The target is a leucine-rich repeat protein (two repeat copies) from a Planctomycetaceae bacterium.

Target sequence: MTAVLLKGSRVGDETVATLHETPNIEALDLSDTLVTDESLQIIGGMAQLRILFLDRSNVSGVDLSDLGKLTRLQYLGVTVLGLTEDARAELQRQLPEVSISDD

Starting nanobody, numbered sequentially along the chain: QVQLQESGGGLVQAGGSLRLSCAASGRLSKHYQVGWFRQAPGKEREFVAAINANVDFPKYVDSVKGRFTISRDNSKNTVYLEMNSLKPEDTAVYYCGAGKKFTLDFDSEEVYDYWGQGTQVTVSS

Predicted structure:
Amino acid sequence: MTAVLLKGSRVGDETVATLHETPNIEALDLSDTLVTDESLQIIGGMAQLRILFLDRSNVSGVDLSDLGKLTRLQYLGVTVLGLTEDARAELQRQLPEVSISDD
Amino acid sequence: QVQLQESGGGLVQAGGSLRLSCAASGRLSKHYQVGWFRQAPGKEREFVAAINANVDFPKYVDSVKGRFTISRDNSKNTVYLEMNSLKPEDTAVYYCGAGKKFTLDFDSEEVYDYWGQGTQVTVSS
């Protein structure tokens, strides 16, 4: 399993942009980072991703539709993002099997 | 308030098998994580295996890969550790821990909020 663990670092979208060179990432932990919505398109292209943490990052919880392409995703951590009911419902419809943790 | 109870330990000869159970009373969180740890006499408690409620991503310490299998039965609120090809080095008290959130730091005791009292596994030569 290929995992990129950046939790709690001061990394931002610039670092995420470098990750598209590594297309086999299965787990990505961006909790407590400076990552924003600008990274969602890149993350959405990581087709092997099964586990994604965005907890307490600068990603907004308003539109996560780019993540709908992650057909292998099993877990999404989105604590303290301000996830809206609409954004949650839309993502859950796109990915019926994903476990979305926003508590 | 969650209470964990391990069972299934015992004395077994090398090469034998045991199945440990970790039964939870009370409500585990929706995204719980359960980990098995073990502590042999004179050693620090070490990580053995972990499983999440919803993610099919079991993790194992290298020394047990291919011999141990962690699984869950959510209808029984129970996590199992199937231990095959047991060795004397597997002799330890086995503890299950439960955490409220899934984390990739699964081998750290700090991420588990609730613990059982342990079950003894003794593997004779």

All structures and outcomes described here are computed rather than measured, and real binding may differ.

In simulations of the complex, the His31Gln variant binds about as favorably as the starting design. The binder's His31, in CDR1, rests against Tyr75, Ser99 and Ser101 on the target's strands, whereas glutamine only grazes Tyr75 and Ser99. Loosening these contacts costs nothing apparent, which suggests that the histidine ring contributes little. The starting design remains the current lead.

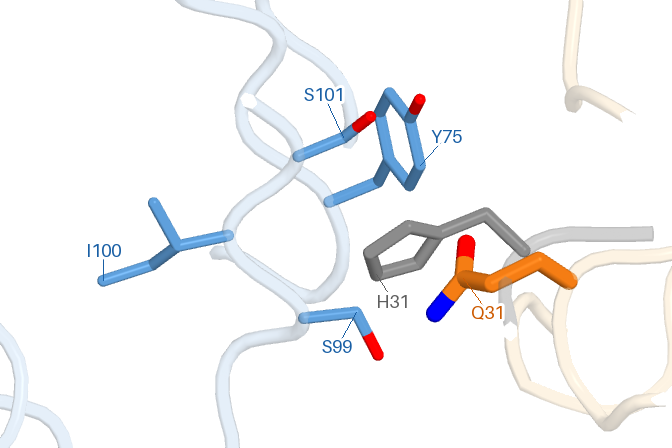
His31Gln beside target Tyr75, Ser99 and Ser101, with the old side chain in gray, the new one in orange and target residues in blue. Only one of the repeated predictions is pictured each time, with dashes for its possible hydrogen bonds; the text counts only contacts that most of the models share.

Introducing Leu104Asn is predicted to lower binding sharply. Leu104, in the binder's CDR3, sits on a hydrophobic patch formed by target Leu5 and Phe53, and with asparagine there the model cannot place the binder reliably. The two side chains are similar in size, so the likely problem is polarity: an amide buried on this patch would give up water and find no hydrogen-bond partner in return.

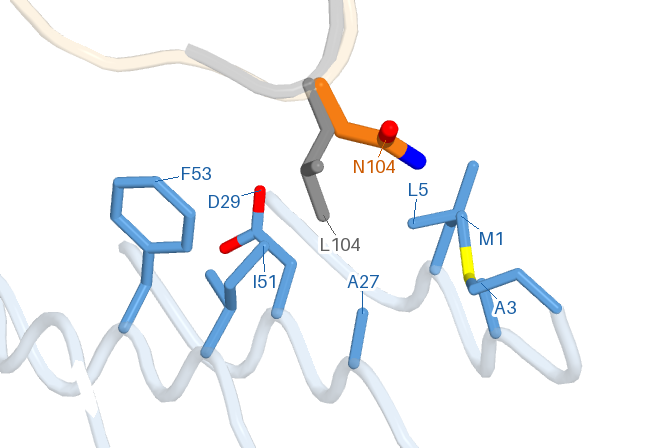
Leu104Asn laid onto the earlier design's pose, near target Leu5, Ala27, Ile51 and Phe53.

Predicted affinity after Phe57Arg is greatly reduced. In the current lead, this CDR2 phenylalanine lies against target Met1, Arg50 and Ile51, while the variant has no dependable binding geometry. Arginine would replace a nonpolar ring with a positive charge next to the target's own Arg50, so lost packing and repulsion may both contribute.

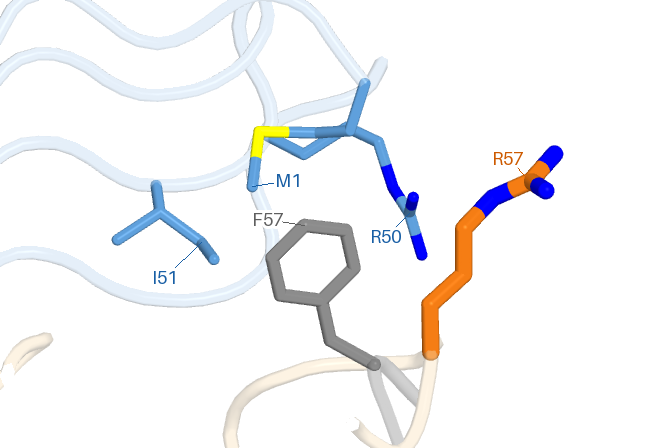
Phe57Arg superimposed on the earlier design's pose, with target Met1, Arg50 and Ile51.

By the model's reckoning, the Val55Gly variant is a much weaker binder than the current lead. The binder's Val55, also in CDR2, nestles among target Ile51, Gln74 and Tyr75, and without it no convincing complex emerges. Glycine removes the side chain and frees the backbone, which probably leaves both a gap at the interface and a floppier loop.

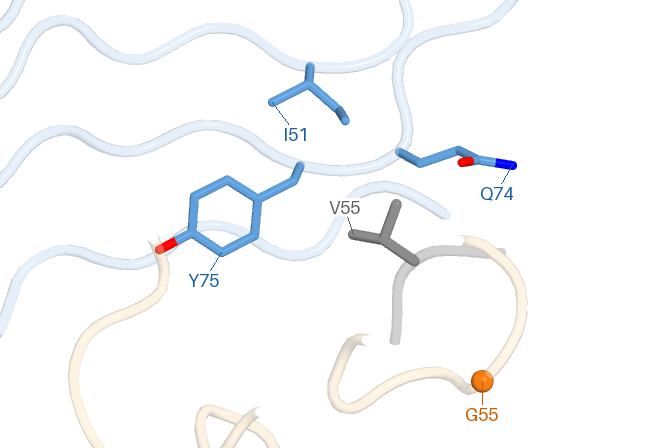
Val55Gly overlaid on the earlier design's pose, among target Ile51, Gln74 and Tyr75.

When simulated with the target, the variant combining Val55Leu and Thr103Leu binds far less favorably than the current lead. The binder's Thr103, in CDR3, only brushes target Phe53, while its Val55 is already seated against the target's strands. The variant's placement is too uncertain to assign contacts to either leucine. Extra hydrophobic bulk may crowd the interface, but neither edit can be blamed individually.

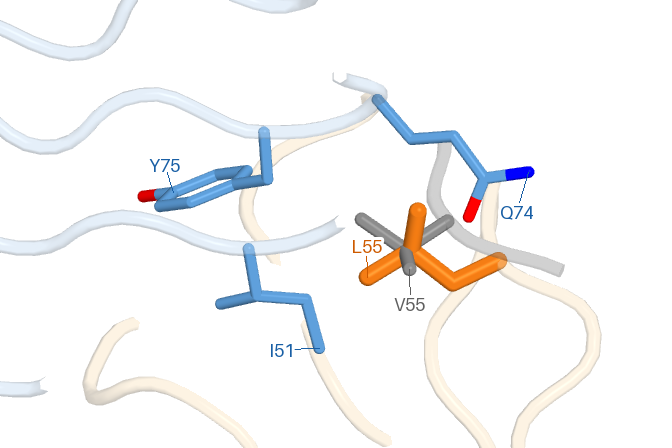
Val55Leu with target Ile51, Gln74 and Tyr75.

Making Phe57Tyr and Phe102His together is expected to weaken binding severely. The binder's Phe102, in CDR3, lies across target Ile51, Phe53 and Tyr75, and its Phe57 meets the same isoleucine. Both edits keep an aromatic ring while adding polar atoms, and the binder no longer docks in a well-defined way. Aromatic character alone seems insufficient at one or both positions.

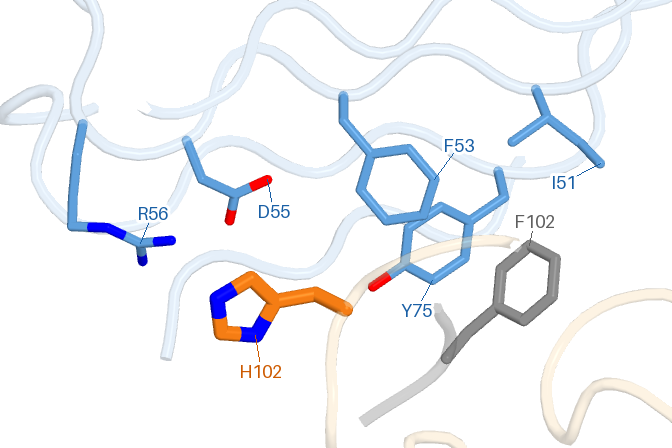
Phe102His laid onto the earlier design's pose, near target Ile51, Phe53 and Tyr75.

Computed affinity after Pro58Thr and Asp105Glu is greatly improved, and this variant becomes the current lead. In the binder's CDR3, Asp105 hardly reaches target Lys7, whereas glutamate, one methylene longer, forms a salt bridge with it. Position 58 in CDR2 makes no persistent contact as either residue, though removing proline could relax the loop.

Some packing disappears too: binder His31 loses target Ser101, binder Val55 loses target Gln74, and binder Phe57 loses target Ile51. The salt bridge is the most visible explanation for the gain, but its effect cannot be separated from that of Pro58Thr. Both edits are carried forward.

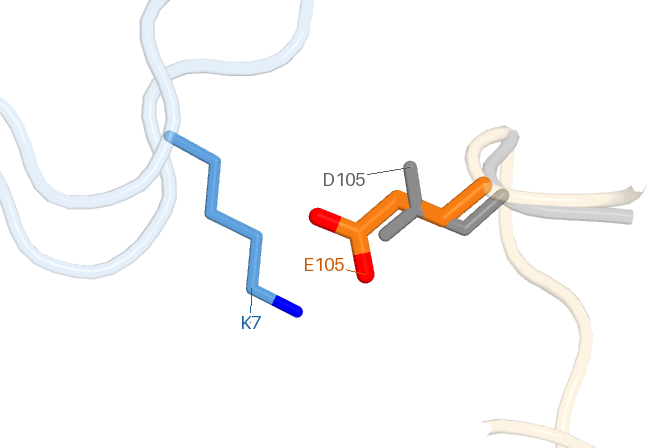
Asp105Glu beside target Lys7.

The model rates the variant carrying His31Tyr and Phe102Val a far weaker binder than the current lead. The binder's His31 and Phe102 both lean on target Tyr75, and after the edits no trustworthy pose remains. Valine is probably too short to span target Ile51, Phe53 and Tyr75 as the phenyl ring does, although the larger tyrosine in CDR1 could also interfere.

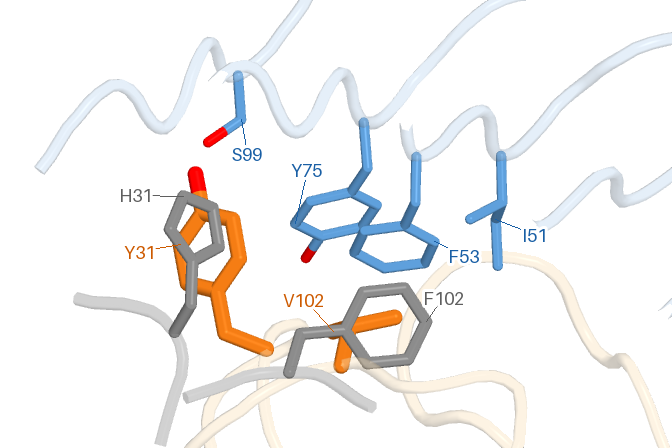
Phe102Val and His31Tyr with target Ile51, Phe53, Tyr75 and Ser99.

In the simulated complex, the Asp56Ala and Lys59Trp variant binds much less favorably than the current lead. In the lead's CDR2, Asp56 makes backbone hydrogen bonds to target Arg50 and Gln74, and alanine keeps only the bond to Arg50. Tryptophan, like the lysine it replaces, merely skims target Met1.

Elsewhere, the binder's Val55 and Glu105 gain packing against target Gln74 and Lys7 respectively, while its His31 comes off target Tyr75. Aspartate may help hold the loop in shape, but a large tryptophan with little to rest on could share the blame.

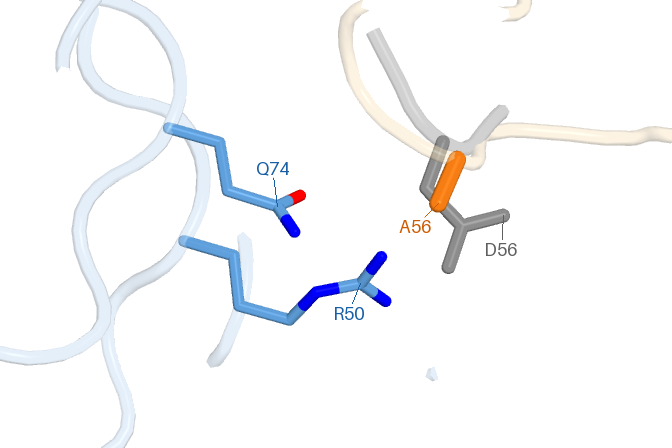
Asp56Ala next to target Arg50 and Gln74.

Introducing Leu104Tyr is predicted to lower binding. In the current lead, Leu104 contacts target Leu5, Ala27, Ile51 and Phe53. Tyrosine keeps all those partners, and the binder's His31 even picks up target Ser99, so the contacts do not explain the loss. Perhaps a compact aliphatic side chain fits this patch better than a long ring tipped with a hydroxyl.

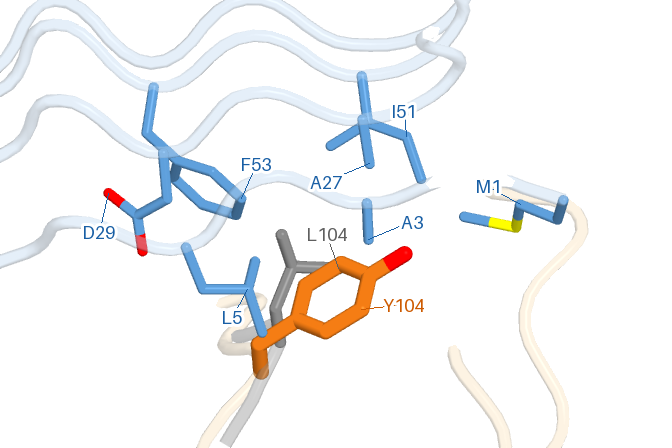
Leu104Tyr among target Leu5, Ala27, Ile51 and Phe53.

Modelled affinity after Asp56Asn and Phe102Ser falls steeply. The first edit removes the charge from the binder residue that bonds to target Arg50 and Gln74, and the second takes away the ring covering target Ile51, Phe53 and Tyr75. The resulting complex is too uncertain to interpret. A small polar serine on that hydrophobic surface is the more obvious suspect, but the pairing leaves this unproven.

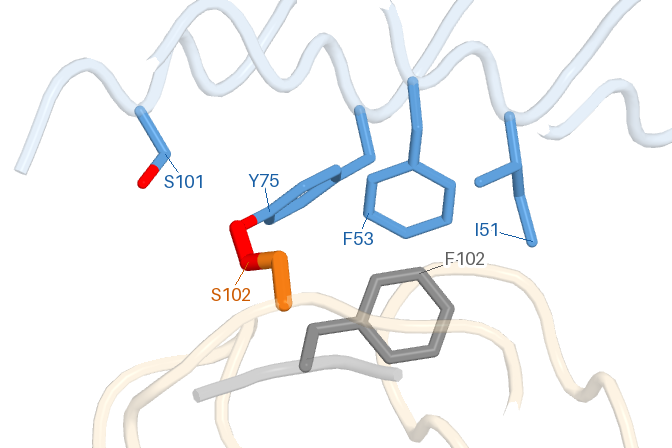
Phe102Ser with target Ile51, Phe53 and Tyr75.

By the model's estimate, the His31Asn variant is a stronger binder than the current lead, and it takes over that role. Asparagine preserves the packing against target Tyr75 and adds a hydrogen bond to target Ser99. Glutamine offers the same amide yet brings no gain in the starting design, so the shorter reach probably matters, with the caveat that the two edits are made in different backgrounds.

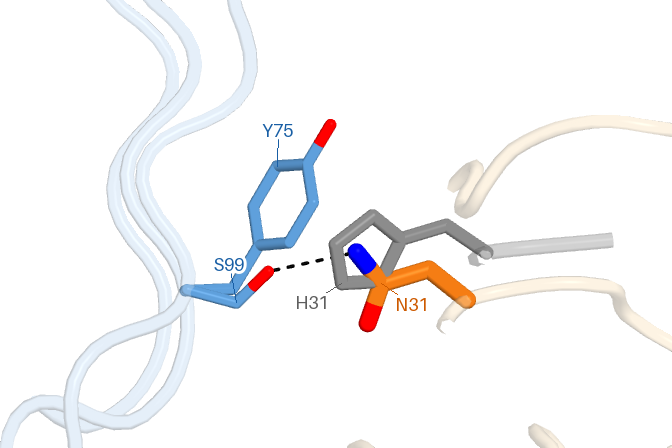
His31Asn beside target Tyr75 and Ser99.

In simulations, the variant with Asp56Val and Lys101Arg binds far less favorably than the current lead. Valine retains the backbone hydrogen bond to target Arg50 but loses the one to Gln74, as alanine does. In CDR3, the binder's Lys101 makes only glancing contact with target Asp103, and arginine ends up near the like charge of target Arg56.

The binder's Leu104 gains contact with target Ala27, but its Asn31 leaves target Tyr75 and its Glu105 loses the salt bridge to target Lys7. Repulsion, a distorted CDR2 or both could be unsettling the wider interface.

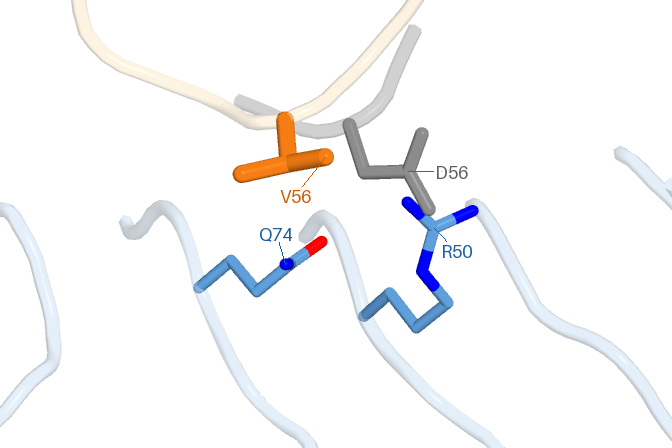
Asp56Val next to target Arg50 and Gln74.

Combining Asn31Thr with Phe57Ala is expected to cut binding drastically. These edits remove the binder's asparagine that bonds to target Ser99 and its ring that rests on target Met1, and the model finds no secure placement for the variant. Threonine may not reach the serine, and alanine offers little packing surface, so either edit could account for the loss.

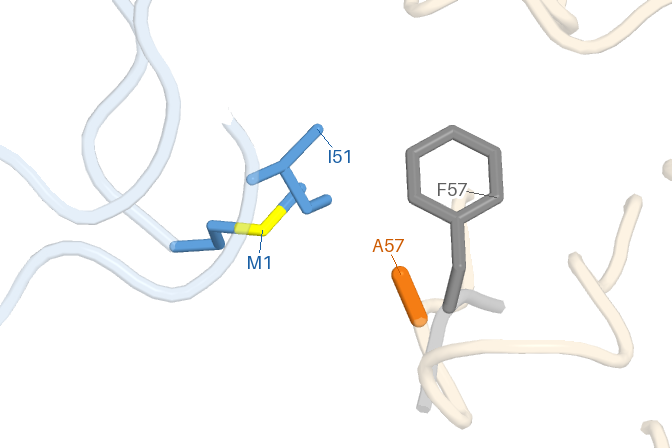
Phe57Ala with target Met1 and Ile51.

Predicted affinity after Asp56Gly and Lys101Arg is much reduced. The binder's orientation becomes uncertain, so the fate of its backbone bonds to target Arg50 and Gln74 cannot be read. Glycine could loosen CDR2, and arginine could again approach target Arg56. Because both variants containing Lys101Arg also replace the binder's Asp56, the cost of arginine itself is unresolved.

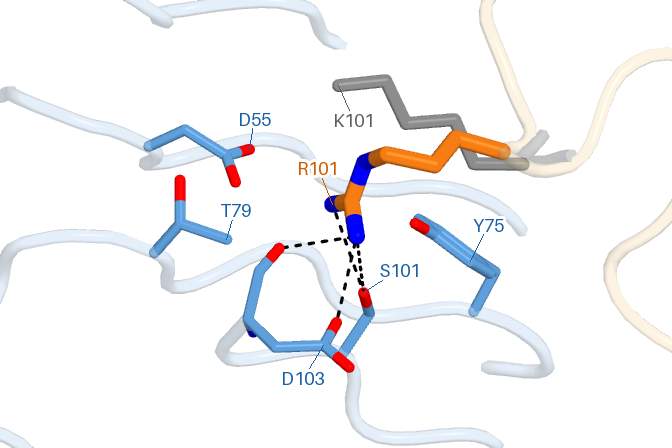
Lys101Arg near target Asp55, Tyr75, Ser101 and Asp103.

As the model sees it, the Phe102Lys variant is a much weaker binder than the current lead. Here the binder's Phe102 is changed alone, and that is enough to leave the complex without a reliable structure. Target Ile51, Phe53 and Tyr75 offer a broad, largely nonpolar surface, which presumably suits a flat ring far better than a flexible chain ending in a charge.

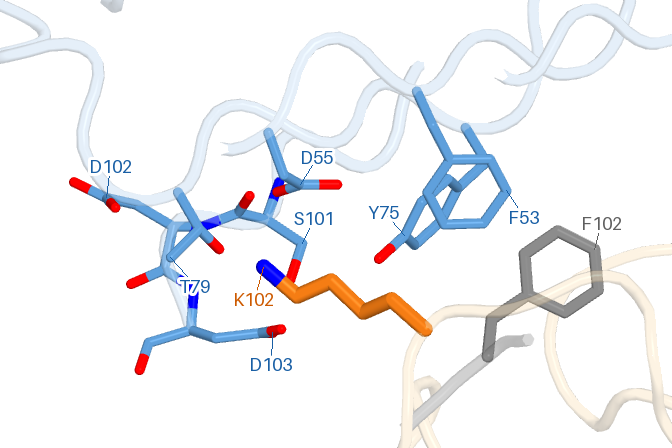
Phe102Lys superimposed on the earlier design's pose, near target Phe53, Asp55, Tyr75 and Asp103.

Simulated against the target, the Phe57Pro variant binds far less favorably than the current lead. The binder's phenylalanine rests on target Met1, whereas proline makes only marginal contact with Met1 and Arg50. The salt bridge between binder Glu105 and target Lys7 also disappears. Since that bridge comes from another loop, losing the phenyl ring or constraining CDR2 may alter how the whole binder sits.

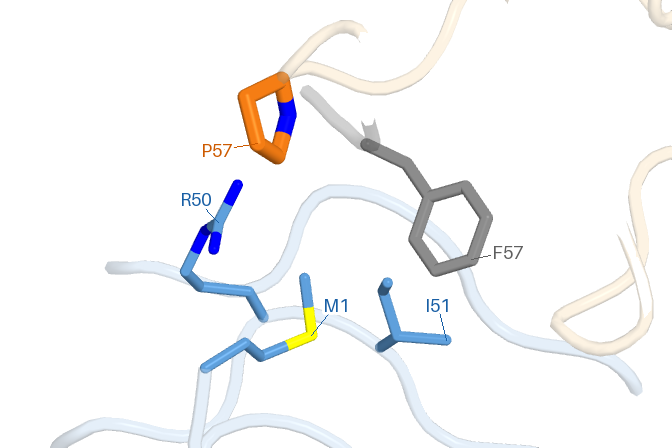
Phe57Pro with target Met1, Arg50 and Ile51.

Introducing Asn31Ser is predicted to lower binding greatly. The binder's Asn31 touches target Tyr75 and hydrogen-bonds to target Ser99, while serine holds no lasting contact, probably because it is too short. That does not fully explain the size of the drop, since the starting design tolerates a glutamine that scarcely engages the target.

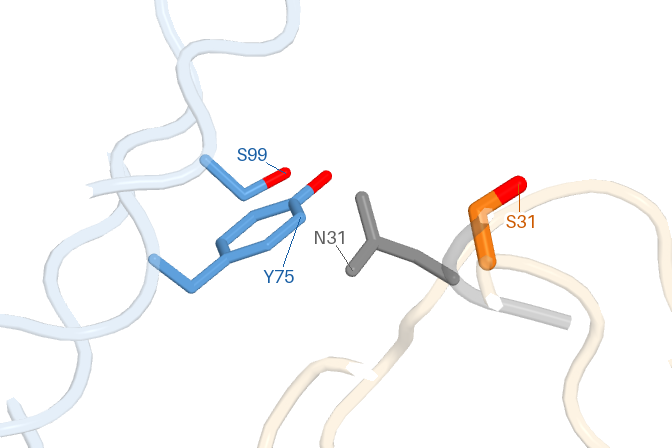
Asn31Ser beside target Tyr75 and Ser99.

Computed affinity after Lys101His and Glu105Tyr is improved, and both edits are kept. Where the binder's Lys101 only grazes target Asp103, histidine lies against it and forms a hydrogen bond. Tyrosine gives up the salt bridge to target Lys7 and instead packs against that lysine and target Leu5, while the binder's Leu104 gains contact with target Ala27.

Lysine's long aliphatic stem can be a good partner for an aromatic ring, so the new packing may compensate for the lost charge pair. How the gain divides between the two edits is unknown.

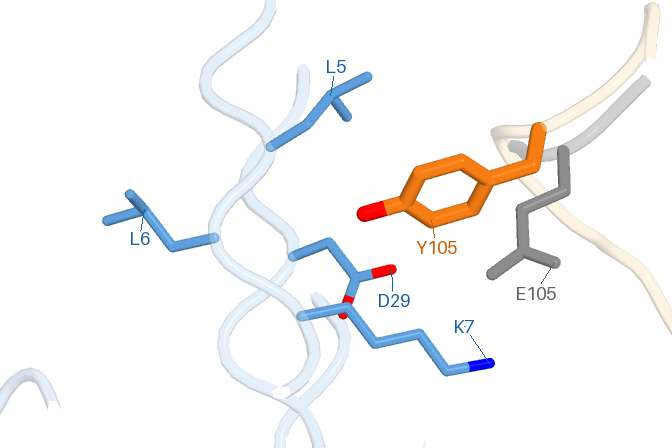
Glu105Tyr near target Leu5, Leu6, Lys7 and Asp29.

This variant is the best design overall. It carries His31Asn, Pro58Thr, Lys101His and Asp105Tyr relative to the start, has a confidently modelled interface, and is predicted to bind far better than the starting nanobody.

Final sequence: QVQLQESGGGLVQAGGSLRLSCAASGRLSKNYQVGWFRQAPGKEREFVAAINANVDFTKYVDSVKGRFTISRDNSKNTVYLEMNSLKPEDTAVYYCGAGKHFTLYFDSEEVYDYWGQGTQVTVSS

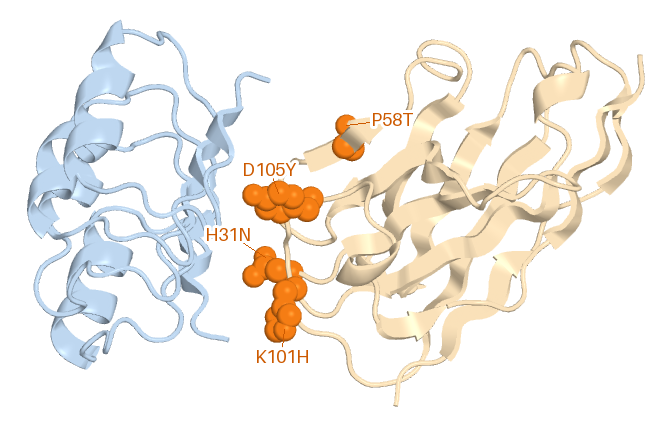
The whole final complex, with the target in pale blue, the binder in pale orange and the side chains that differ from the start as orange spheres.

Against this target, the predictions favor a binder that covers the strand surface of Leu5, Ala27, Ile51, Phe53 and Tyr75 with well-fitted nonpolar side chains. On the binder, that means a compact valine at 55, a phenyl ring at 102 and leucine at 104, with another phenylalanine at 57 against target Met1. Keeping the binder's Asp56, with its backbone bonds to target Arg50 and Gln74, also looks prudent, although it is only ever replaced alongside another edit.

The predicted gains lie around this core, where reach seems to matter. Binder position 31 favors asparagine, a short amide able to bond to target Ser99. Histidine at binder position 101, facing target Asp103, does well together with tyrosine at 105, lying on target Leu5 and Lys7. Threonine at 58 accompanies a large gain, but its own contribution is unknown.

The predictions argue against putting charged or polar groups into the binder's hydrophobic core, stripping away its side chains, or shortening position 31 to serine. More tentatively, they disfavor extra bulk in that core and an arginine at binder position 101, close to the target's Arg56.